Researcher: The target is a small bacterial CPxCG-related zinc finger protein, possibly just one domain of it. Its site combines a helix, a strand and nearby loops, and the binder is a nanobody.

Target: MNRIDRAFDTRPDLEREWLQDNTWCDACGEADLGMTSPYEYEQDGRIYVEGQCRRCGRQVRSEVKVENAG

Starting nanobody: QVQLQESGGGLVQAGGSLRLSCAASGRPISEMSIGWFRQAPGKEREFVATVNPSNNLMVYADFVKGRFTLSRDNAKNMVYLQMNSLKPEDTAVYYCGAKENRFLVNVPKPDWYWGQGTQVTVSS

Predicted starting complex, target first:
Amino acid sequence: MNRIDRAFDTRPDLEREWLQDNTWCDACGEADLGMTSPYEYEQDGRIYVEGQCRRCGRQVRSEVKVENAG
Amino acid sequence: QVQLQESGGGLVQAGGSLRLSCAASGRPISEMSIGWFRQAPGKEREFVATVNPSNNLMVYADFVKGRFTLSRDNAKNMVYLQMNSLKPEDTAVYYCGAKENRFLVNVPKPDWYWGQGTQVTVSS
């Protein structure tokens, strides 16, 4: 399985903020704690943003969909 | 204020599909982060998926693994969750949730508005 790096920092500011804030931490059992050090990549046709939970430091990951332009 | 009403839950065999609906009123879904959570007996409420109201950017919990699809119809003020390839561990009460879509440093997180929930039971 190969990861293809994506340029998270090229996303508009509000998208980056939203992706970093709208997280789920399994270890804490809580939504919206946020993540630090976001890293975006594609794997197996899916886009992920992952980082560390702002409360507990455990790794958190979200699958991001960018389709369906409304 | 915001009111949320879920529907579409039921009993389904493993491998089956269900489509959940959430009817929102009081405020357009185009102004809110809105999505789905679930809660199994004895567990905490767990995130499933949320959509950004401004650009349809969506985030899904890792356990979804492409099996669920969030969508919405702004004109009808409806949000949907298409659930495919259901497993017994997906058994839970599913809640539609909404919150104001904002980020400000040092401001308390906005409270979530919740619906009453709809039961999904997946039999083996």

Modeller: All structures and binding effects here are computed predictions, not laboratory measurements. Numbering runs sequentially along each chain, without an antibody scheme. Replacements are always in the binder, and each candidate is built from and compared with the best design so far.

Researcher: Tighter or looser binding after S33L, in CDR1?

Modeller: Much looser, the model predicts. Binder S33 hydrogen-bonds to target W18, which leucine's side chain cannot do. The candidate cannot be placed reliably, perhaps because that bond is lost or the site is crowded.

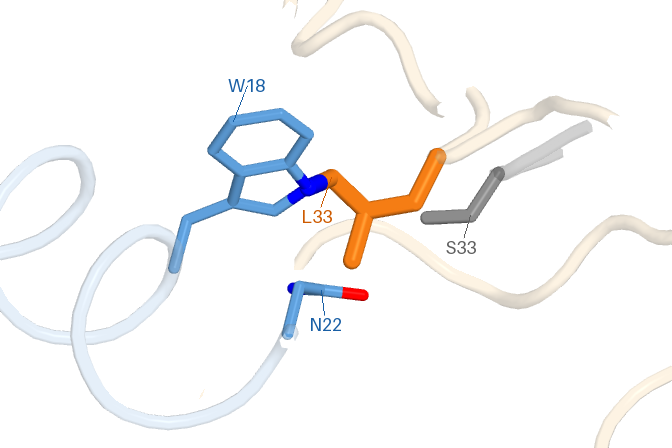
S33L near target W18 and N22, with the old side chain gray, the new one orange and target residues blue. Dashes in these pictures mark polar contacts in a single prediction; the text follows the consensus of the predictions, so the two can differ.

Researcher: What happens with N56E/V59N, in CDR2?

Modeller: Predicted binding drops sharply, leaving no trustworthy arrangement. Binder N56 only grazes target K65 and E67, while V59 rests against target W18 and S62. Polar asparagine may suit that spot poorly, but either replacement could be responsible.

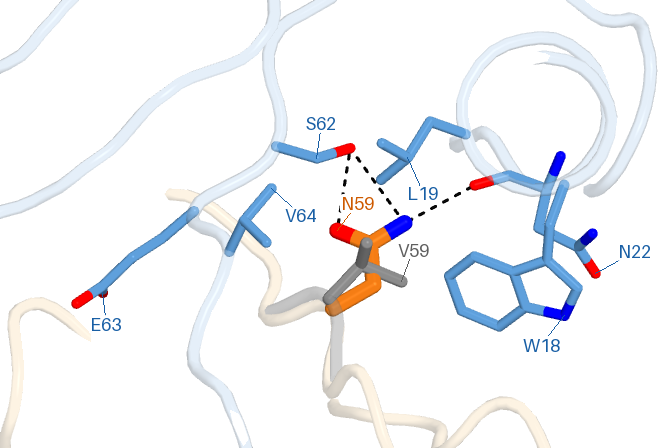
V59N among target W18, S62 and V64.

Researcher: True or false: V59L/K109Y changes binding very little.

Modeller: False; predicted binding deteriorates, and the docking is uncertain. Leucine keeps position 59 hydrophobic but changes its size and branching. Tyrosine removes a CDR3 charge at the fringe of target E30 and D32. Their effects cannot be separated.

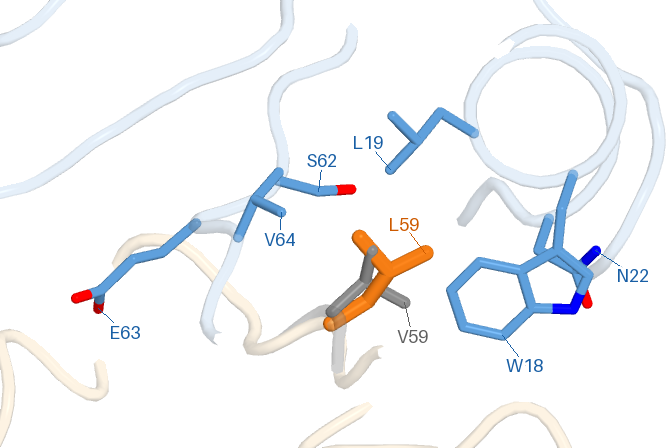
V59L beside target W18 and S62.

Researcher: Is V59Y/F103D a favourable change?

Modeller: No, strongly unfavourable in the prediction, with no dependable placement. Tyrosine may be too large for valine's place by target W18. In CDR3, aspartate puts a negative charge where phenylalanine lay against the acidic target residues E17 and D21.

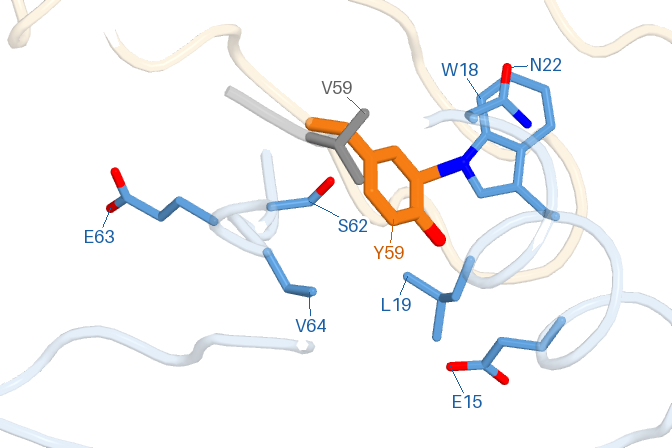
V59Y near target W18, L19 and S62.

Researcher: Characterise the effect of V59R/K99I.

Modeller: Very unfavourable: predicted binding suffers and the complex is ill-defined. Arginine brings a long, charged chain to valine's position. Isoleucine cannot make the hydrogen bond to target N22 or the salt bridge to target D32 that K99 supplies from CDR3. Both could hurt.

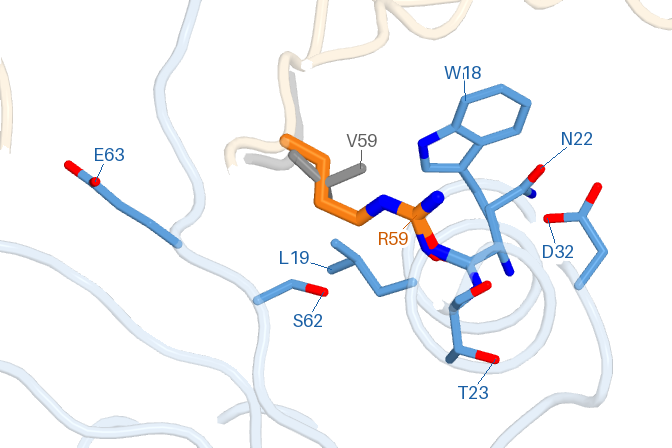
V59R with target W18, N22 and S62.

Researcher: What's the verdict on N52S, in CDR2?

Modeller: Favourable: stronger predicted binding, so this becomes the best design so far. Both residues touch target W18, so the contacts alone don't explain the gain. The smaller serine may fit more easily beside the ring.

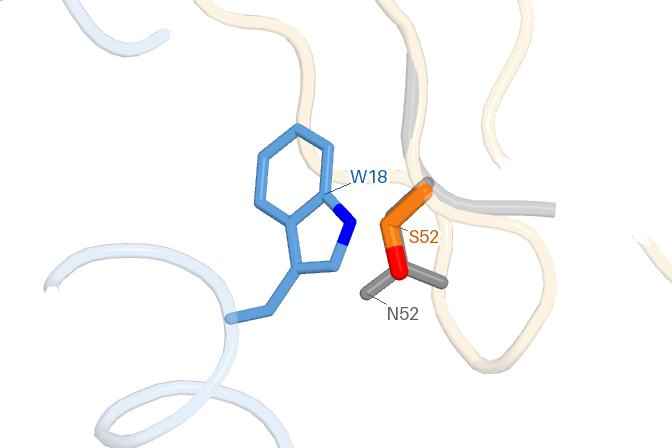
N52S against target W18.

Researcher: Tighter or looser after S33N?

Modeller: Neither, really, by prediction. Asparagine keeps the hydrogen bond to target W18, which suggests another compact polar residue can do serine's job. S33 stays.

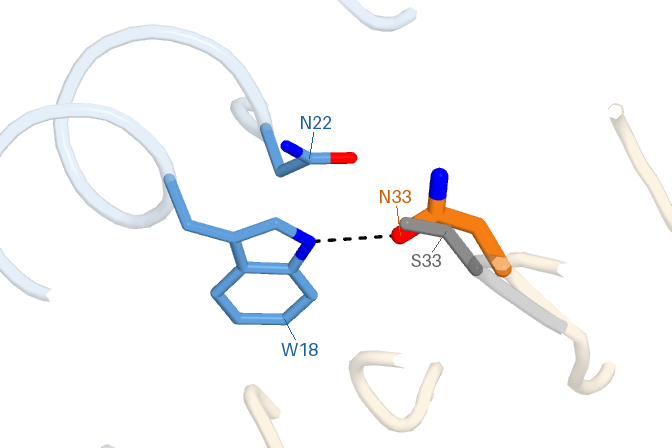
S33N near target W18 and N22.

Researcher: What happens with L57D/R102D?

Modeller: Predicted binding falls steeply, and no convincing complex emerges. In CDR2, L57 nestles against target E15, W18 and L19, while CDR3's R102 forms salt bridges with target E17 and D21. Aspartates sacrifice both the hydrophobic fit and the charge pairing, and may be repelled by this acidic helix.

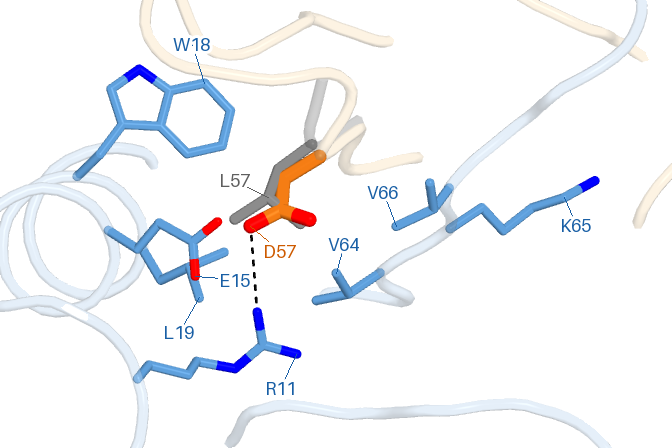
L57D among target E15, W18, L19 and V64.

Researcher: True or false: M58V/K109R makes little difference.

Modeller: False; predicted binding improves, and both are carried forward. In CDR2, valine preserves methionine's backbone hydrogen bond with target K65 and its contact with E67. Arginine keeps lysine's salt bridge to target E30 and adds hydrogen bonds to the backbone of target A31 and D32, despite the nearby positive R55.

Elsewhere, binder T50 gains contact with target W18 and L57 with V64, and N56 bonds to target E67 as binder R72 lets go of it. Arginine's extra hydrogen-bond donors plausibly help, but neither replacement is isolated.

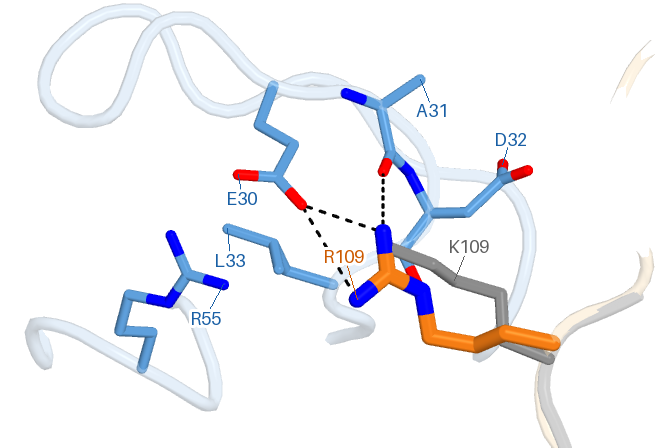
K109R beside target E30, A31, D32 and R55.

Researcher: Is S33T favourable?

Modeller: Neutral, according to the model. Threonine's hydroxyl retains the bond to target W18. Binder T50 and P53 lose touch with that ring while N55 gains contact with target E15, among other shifts with no net benefit. Serine remains.

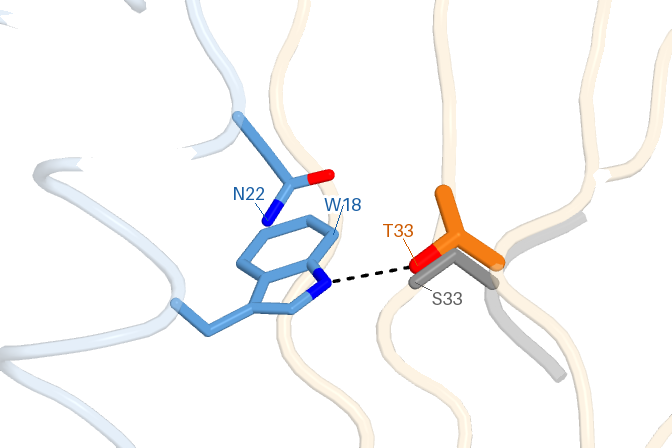
S33T near target W18 and N22.

Researcher: Characterise N56G/L57I.

Modeller: Unfavourable: predicted binding suffers. Glycine keeps the backbone pairing with target E67 but loses asparagine's side-chain bond to it. Isoleucine touches only target E15, whereas leucine also reaches W18, L19 and V64. Shape appears to matter here as well as hydrophobicity, though the glycine may share the blame.

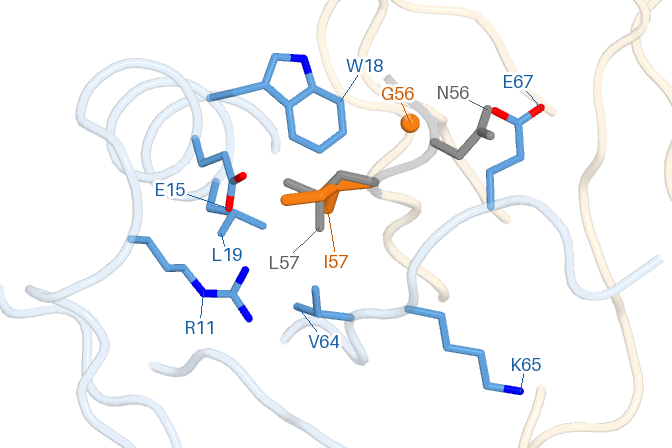
L57I and N56G near target E15, W18, L19, V64 and E67.

Researcher: What's the verdict on S54L/F103D?

Modeller: Favourable: stronger predicted binding, making this the best design so far. In CDR2, S54 has no consistent partner, whereas leucine reaches target L14. F103 by now only brushes target E17, and aspartate puts a like charge near it. The new hydrophobic contact is the likelier benefit, though that is an inference. F103D is evidently tolerable here, which casts more suspicion on V59Y in the earlier pair.

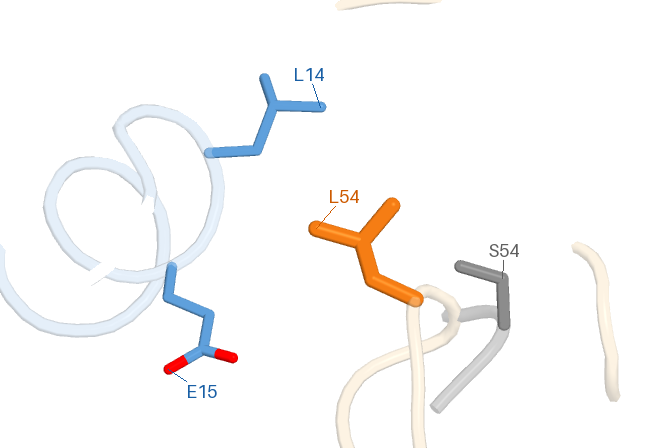
S54L beside target L14 and E15.

Researcher: Tighter or looser after S33Y/T50I?

Modeller: Far looser, as modelled. Tyrosine touches target W18 without serine's hydrogen bond, and isoleucine, like CDR2's threonine, still contacts the ring. Binder K99 loses its bond to target N22, and framework F37 leaves target A31. Extra bulk may be displacing the neighbours.

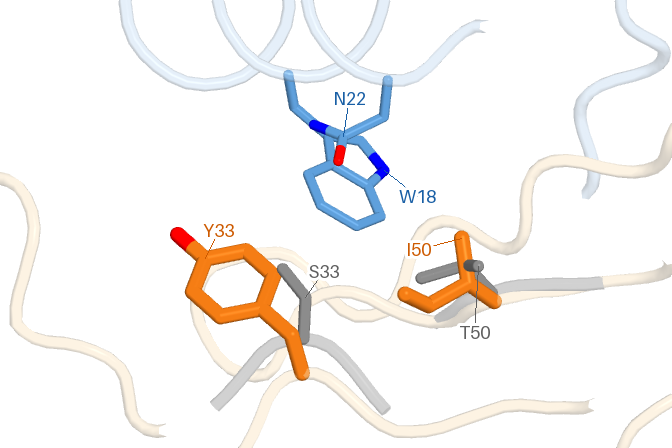
S33Y and T50I by target W18 and N22.

Researcher: What happens with S33R/T50A?

Modeller: Predicted binding decreases greatly. Both new residues touch target W18, and arginine gains a salt bridge to target D32, but serine's hydrogen bond is gone. So are the bonds from binder K99, N55 and Y60 to target N22, E15 and E67, respectively. The new charge pair apparently cannot compensate.

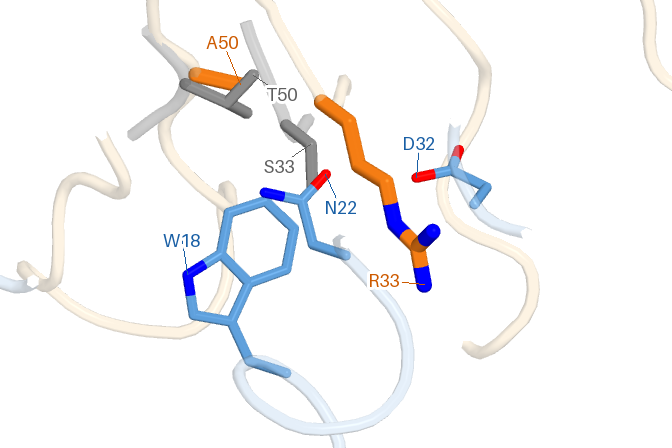
S33R and T50A near target W18, N22 and D32.

Researcher: True or false: R102H changes binding very little.

Modeller: True, the prediction says. Histidine gives up arginine's salt bridge to target D21 and finds no lasting partner, so that bridge seems dispensable. This hints that the trouble with L57D/R102D comes from losing leucine or adding negative charge. R102 stays.

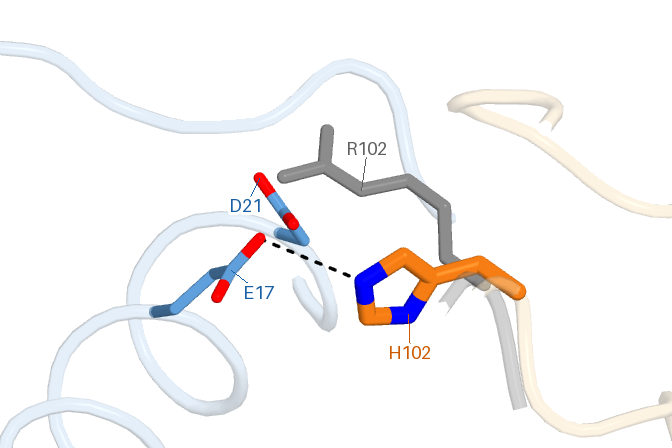
R102H near target E17 and D21.

Researcher: Is S52L/R109K favourable?

Modeller: No, it is predicted to be unfavourable. Leucine still touches target W18, possibly with more bulk than suits the spot. Lysine retains the salt bridge to target E30 but loses arginine's contact with D32. Either could account for the decline.

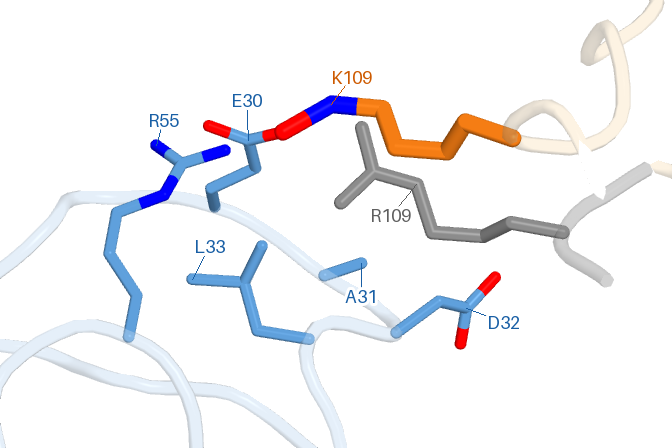
R109K beside target E30, D32 and R55.

Researcher: Characterise N56I/R109Y.

Modeller: Strongly unfavourable: predicted binding suffers. Isoleucine meets target V66 and keeps the backbone pairing with E67, but cannot make asparagine's side-chain bond. Tyrosine lies against target D32 and L33, forfeiting the E30 salt bridge. Binder L57 also loses target V64. The added nonpolar contacts seem a poor exchange.

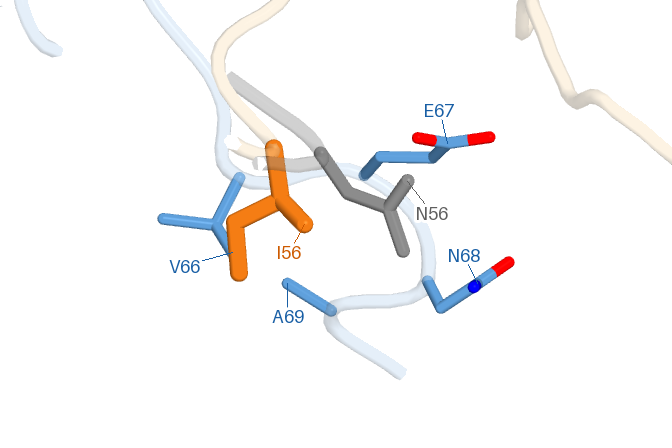
N56I near target V66 and E67.

Researcher: Which design is best overall?

Modeller: The one carrying N52S/S54L/M58V/F103D/K109R. It is predicted to bind far better than the start, with a confidently modelled interface.

Final nanobody: QVQLQESGGGLVQAGGSLRLSCAASGRPISEMSIGWFRQAPGKEREFVATVSPLNNLVVYADFVKGRFTLSRDNAKNMVYLQMNSLKPEDTAVYYCGAKENRDLVNVPRPDWYWGQGTQVTVSS

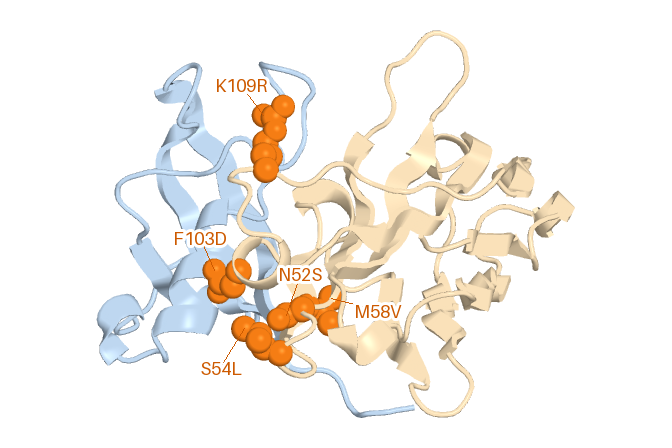
The final complex, with the target pale blue, the binder pale orange and side chains that differ from the start as orange spheres.

Researcher: What does this target want from a binder?

Modeller: The predictions favour a close fit around target W18: a compact hydrogen-bonding residue at binder 33, small ones at 50 and 52, leucine at 57 and valine at 59. Leucine at 54 extends that surface to target L14. Along the target's strand and the loop beyond, they favour backbone pairing from binder 56, 58 and 60 to target E67, K65 and E63, with asparagine at 56 adding a side-chain bond. The acidic loop at target E30 and D32 appears to suit binder K99 and R109, while positions 102 and 103 look more forgiving.

The predictions argue against bulk at 33, negative charge at 57, replacing V59, and trading polar bonds at 56, 99 or 109 for nonpolar contact. Most of that evidence comes from paired replacements, so the preference at position 33 is the best supported.